Edits to a minibinder against human Secretoglobin family 1D member 2

The target was human Secretoglobin family 1D member 2.

Target sequence: EFCPALVSELLDFFFISEPLFKLSLAKFDAPPEAVAAKLGVKRCTDQMSLQKRSLIAEVLVKILKKCSV

Starting minibinder: MSKLSKKEKKILKIAEELADLAEELKEEAEELAEELGEDPDLIYGILKFLIISSSYDQVPELSKNPKFKKKYEKAVKNAAKAIKKYKKKKKKN

Predicted complex (target, then binder):
């Protein structure tokens, strides 16, 4: 399912370790350049506090509720 | 493109609608950045990138759609630029 998988990937992006997130992306057979770009952004956001990451994720989840729930 | 299944066409339409919605979130990104004490360009770039990039990860067929691929490449470039600016500011502190 596209919308639930999208939400799950975004939550993993913020809240699981970079190595585990890289493994989660491998399931989708994503293009290598897409994986590299996502991990680069994650390295930046991982430096933010849990509170900051949670607030960003909350906004993303609200946006994704429009993904044909 | 003309060979996409009914399900794939629906997914492509949803991904395009989400990308358009993300473009409209500048005010929300600015408010969130203020609350976080973060650079609003960084927050806006992150929000757009994540929505567009996650669609791209989930549906490899989007890489064959030139219009969506261009949106993706722009989102990557903008996010990289914002991160570079953020890292530069962080090192000065």

All structures and outcomes described here were computed, by predicting each complex and assessing its interface, and none was measured.

The first round applied L21→I + S55→N to the starting design, which served as the template, the best design so far. Binder L21 lay against target I63 and K66, and binder S55 against target F2. Predicted affinity was essentially unchanged, and the template stayed. I21 kept only K66, while N55 merely grazed target F2 and L6. An amide probably offered little to that nonpolar patch.

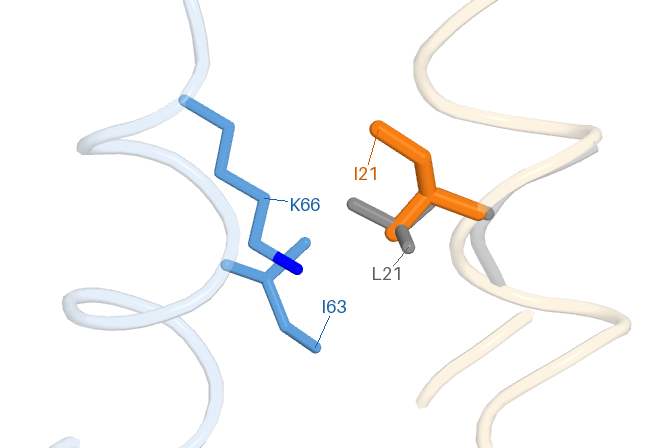
L21→I beside target I63 and K66, with the old side chain in gray, the new one in orange and target residues in blue. In every panel, a dashed line is a polar contact in that particular model; the description keeps to bonds found in a majority of the models.

The second round tried L47→A + Y72→L. In the binder's second helix, L47 touched target V59 and L60, and in its fourth, Y72 touched target A34. The result was probably a poorer predicted binder and was set aside. A47 reached only L60, and L72 had no stable partner. Lost hydrophobic contact was a plausible cause, though the two edits were not separated.

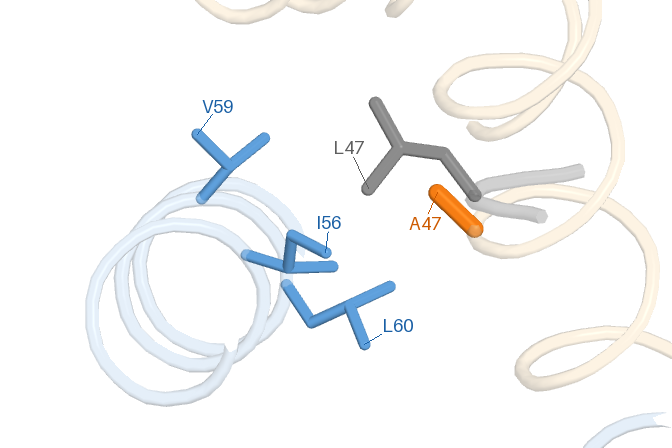
L47→A with target I56, V59 and L60.

Next came L36→Y + I43→W. Binder L36 rested against target K52, L55 and I56 and made a backbone hydrogen bond to K52, while binder I43 just brushed I56. Predicted affinity fell, and the template was kept. The binder shifted on the target: W43 now covered target L55, I56 and V59, Y36 held only L55, and binder I11 lost target F2. The two large rings may have been too bulky to fit together in the original arrangement.

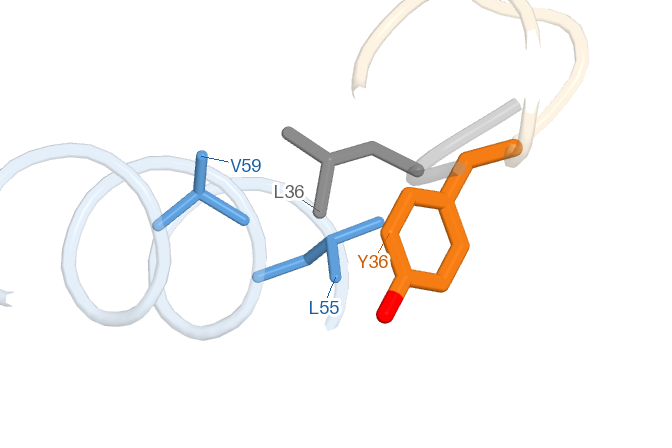
L36→Y with target L55 and V59, the old binder superimposed on the new pose.

Round four made the single edit S63→Q in the binder's third helix, where the serine had no lasting contact with the target. The calculation favored it, and this design became the template. Q63 reached P31 in a target loop. The longer side chain presumably spanned a gap that serine could not, laying its methylene groups or flat amide against the proline ring.

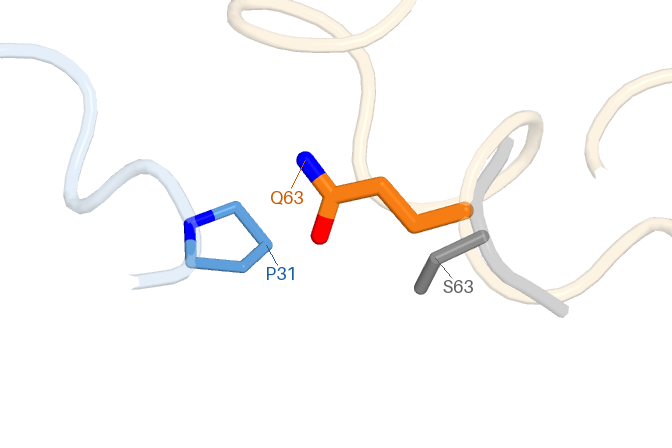
S63→Q with target P31.

Round five combined L36→I + S55→P. Binder L36 sat against target K52, L55 and I56, and in this template S55 only skimmed target F2 and L6. Predicted affinity rose slightly, and both edits were carried forward. I36 kept the leucine's neighbors, though not its backbone hydrogen bond, and P55 settled against F2 and L6. Proline's nonpolar ring may have suited that patch better than a hydroxyl did, but the gain belonged to the pair.

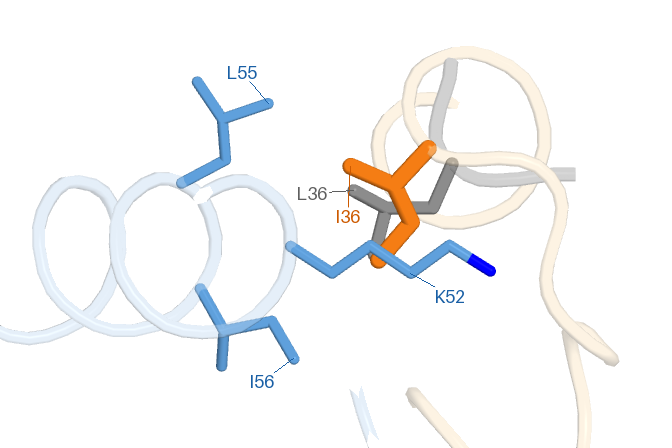
L36→I with target K52, L55 and I56.

The sixth round tested L12→I, at a position in the binder's first helix with no regular target partner. The edit was predicted to boost binding slightly and entered the template. I12 likewise stayed clear of the target, so the contacts did not explain the gain.

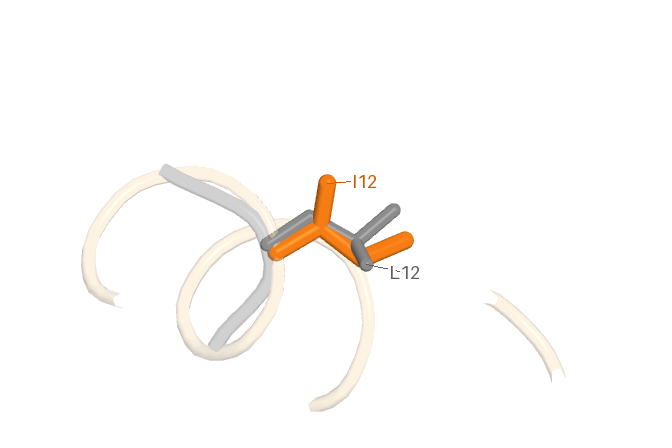
L12→I, with no target residue near enough to be drawn.

In round seven, A33→G + E61→A changed residues in the binder's first and third helices, neither in sustained contact with the target. The calculation showed no real preference, and the template stood. Neither new residue engaged the target, although binder L32, next to the glycine, lost target L55 and V59 while binder L47 gained V59. These changes may have roughly offset each other.

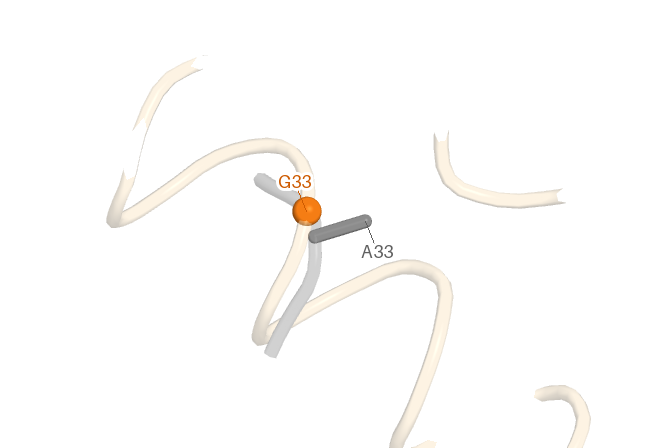
A33→G, with no target residue within drawing distance.

Round eight tried E61→A + K91→A, removing charges from the binder's third and fourth helices. Neither old side chain had a persistent target contact. This was a slightly better predicted binder and became the template. The alanines also stayed out of the interface, leaving no explanation in the contacts and no way to credit either edit alone.

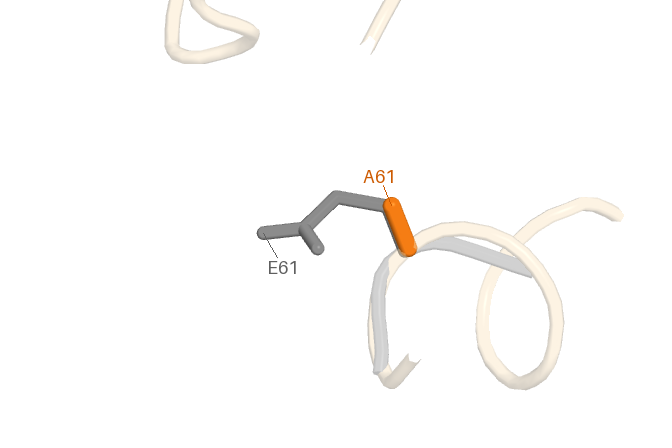
E61→A, with no target residue close enough to appear.

The ninth round made L50→M in the binder's second helix, where the leucine met target F13, F14, K38 and L60. Predicted affinity held about level, and leucine was retained. M50 kept F13, K38 and L60 and exchanged F14 for target L10. A flexible hydrophobic side chain of similar size apparently filled the site about equally well.

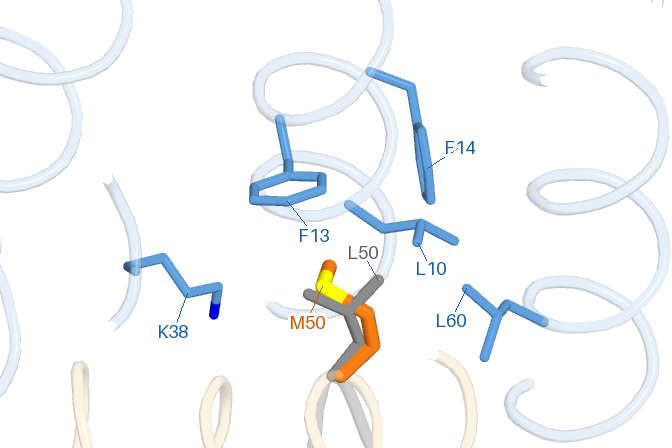
L50→M with target L10, F13, F14, K38 and L60.

Round ten introduced E38→D in the loop after the binder's first helix. The glutamate both lay along target K52 and formed a salt bridge with it. Predicted affinity decreased, and the edit was dropped. D38 preserved the salt bridge but no longer nestled against the lysine. Charge alone therefore seemed insufficient, and glutamate's extra methylene probably supplied useful reach and contact surface.

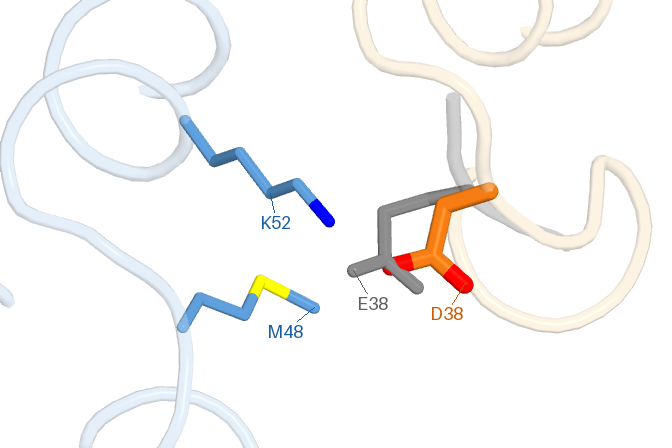
E38→D with target M48 and K52.

The eleventh round paired L50→D + S54→Y. Binder L50 occupied the site formed by target F13, F14, K38 and L60, and binder S54 hydrogen-bonded to target E9 and K38. The calculation disfavored the pair, which was discarded. D50 touched only F13 and L60, while Y54 spread over target E9, L10, F13 and K38 without the serine's hydrogen bonds. Placing a carboxylate among hydrophobic groups is generally costly, and either that or the lost polar bonds could have been responsible.

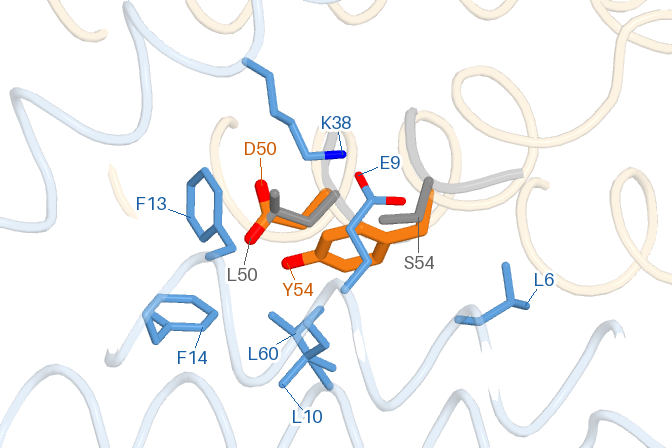
S54→Y + L50→D with target L6, E9, L10, F13, F14, K38 and L60.

Round twelve made I51→A + D57→S in the binder's second helix. I51 contacted target L60 and I63. D57 touched target L25 and formed a salt bridge with target K38, while also lying against the like-charged target E9. The edits were predicted to diminish binding and were not kept. A51 scarcely reached L60, and S57 made only glancing contacts around target F28, A30, P31, A34 and K38. Any relief of charge repulsion was apparently outweighed by the loss of hydrophobic contact, the salt bridge or both.

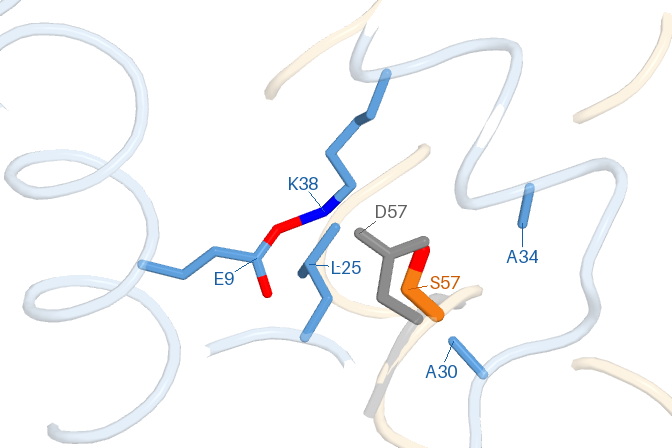
D57→S with target E9, L25, A30, A34 and K38.

In round thirteen, L32→F replaced a leucine of the binder's first helix that lay across target L55, I56 and V59. There was little change in predicted affinity, and the template remained. F32 met the same residues, while binder I36 lost its contact with target K52. The surface seemed to accommodate a ring here without rewarding it.

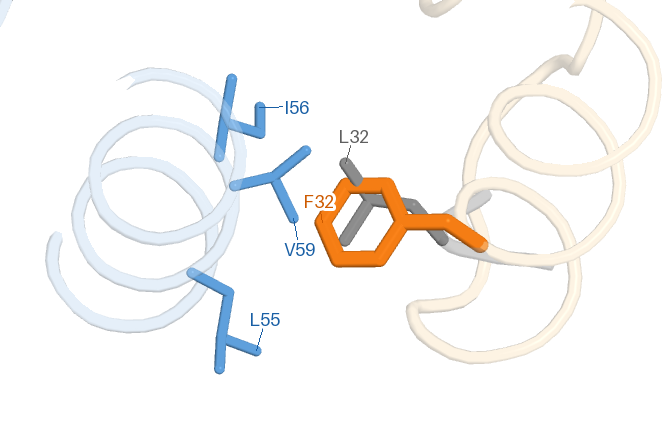
L32→F with target L55, I56 and V59.

Round fourteen combined E38→D + L50→A, altering the binder's partner for target K52 and its leucine against target F13, F14, K38 and L60. The design was a poorer predicted binder and went no further. D38 again kept only the salt bridge, and A50 reached only L60. Alanine probably left the site underfilled, but because E38→D had been disfavored alone, the cost of L50→A remained uncertain.

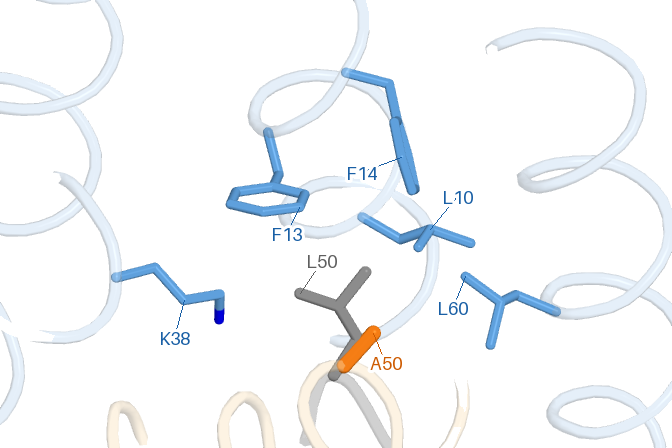
L50→A with target L10, F13, F14, K38 and L60.

The fifteenth round tested P55→A + Q63→K. Binder P55 leaned on target F2 and L6, and binder Q63 on target P31. Predicted affinity fell, so proline and glutamine stayed. A55 held F2 but lost L6, and K63 made only faint contact with P31. Binder L50 also lost target K38 and L60. Either edit could have loosened the fit, and lysine's weak contact suggested that length alone did not reproduce what glutamine did.

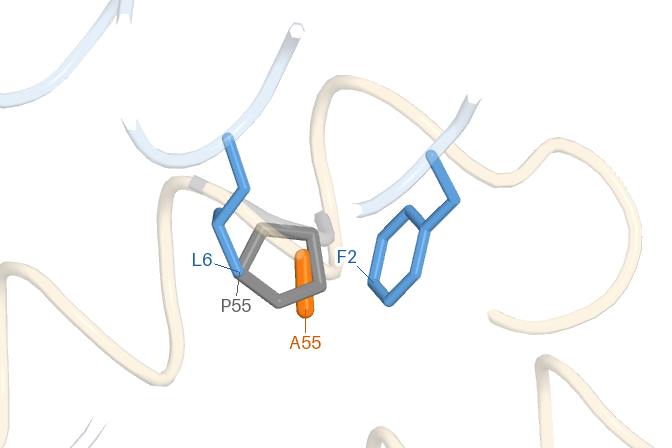
P55→A with target F2 and L6.

Round sixteen made L47→I, where the template's leucine touched target L60. The calculation was about neutral, and the edit was not adopted. I47 also touched L60, suggesting that the position tolerated different branching when size and hydrophobic character were conserved.

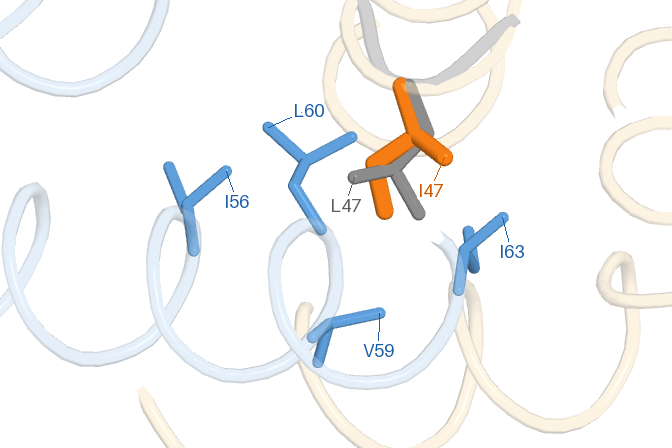
L47→I with target I56, V59, L60 and I63.

Round seventeen brought E38→W + Y72→R. Binder E38 was paired with target K52, and binder Y72 rested on target A34. A slight decrease in predicted affinity left the template in place. W38 gave up the salt bridge and lay against target C44 and M48, while R72 traded A34 for a hydrogen bond to the backbone of target E33. These new interactions may have partly compensated for those lost.

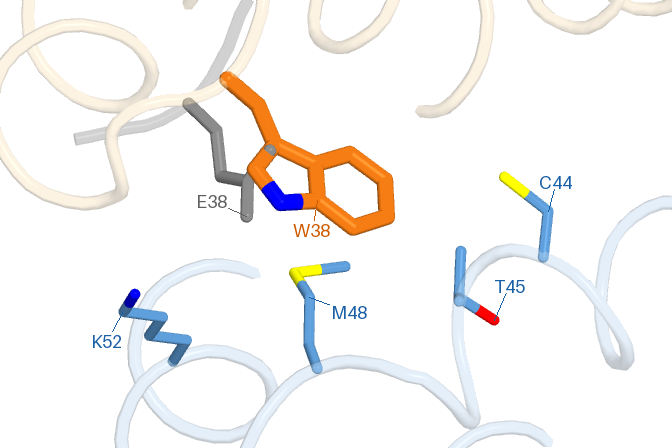
E38→W with target C44, T45, M48 and K52.

Round eighteen tested Y72→V alone, replacing the binder tyrosine that touched target A34. Predicted affinity stayed much the same, and tyrosine was kept. V72 had no consistent target contact, so the contact with A34 appeared dispensable. That pointed tentatively to L47→A as the source of the probable decline in the second round.

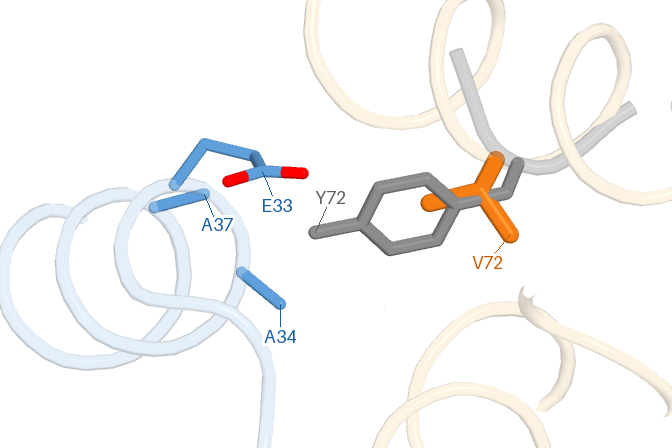
Y72→V with target E33, A34 and A37.

The best design overall was the template established in round eight, carrying L12→I + L36→I + S55→P + E61→A + S63→Q + K91→A. It was a far better predicted binder than the starting design, and its interface was modelled with confidence.

Final sequence: MSKLSKKEKKIIKIAEELADLAEELKEEAEELAEEIGEDPDLIYGILKFLIISSPYDQVPALQKNPKFKKKYEKAVKNAAKAIKKYKKKKAKN

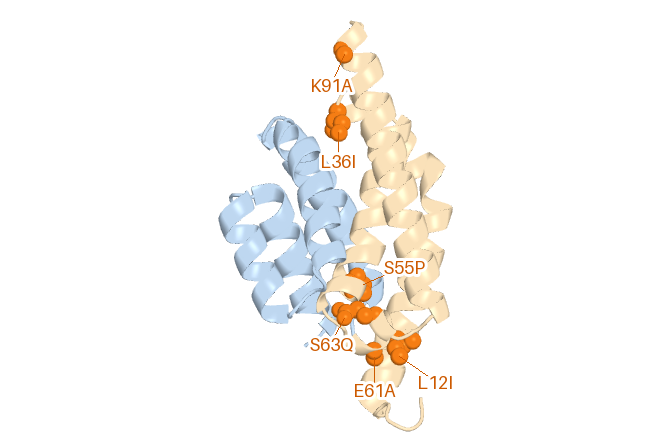
The whole final complex, with the target in pale blue, the binder in pale orange and the side chains that differ from the start as orange spheres.

Against this target, the predictions favored a broad face of medium-sized hydrophobic side chains. Binder L18, L21, L25, L32, I36, L47 and I51 lined the target helix running from K52 to C67, while binder L50 reached target F13 and F14 and binder F49 covered target A37, K38 and V41. Phenylalanine at binder position 32, isoleucine at 47 and methionine at 50 were tolerated without gain, as was valine at 72. Glutamine at binder position 63, against target P31, gave the clearest predicted improvement from a single edit. Proline at 55, against target F2 and L6, was favored in combination with isoleucine at 36.

Among polar contacts, the predictions favored glutamate at binder position 38, long enough both to pair with target K52 and to lie along it, and the best design kept S54 and D57 engaged with target K38. They argued directly against aspartate at 38. On the less specific evidence of paired edits, they also argued against large aromatics at binder positions 36 and 43 together, a charge at 50 alongside a bulky ring at 54, serine at 57, lysine at 63, and trimming positions 47, 50, 51 or 55 to alanine.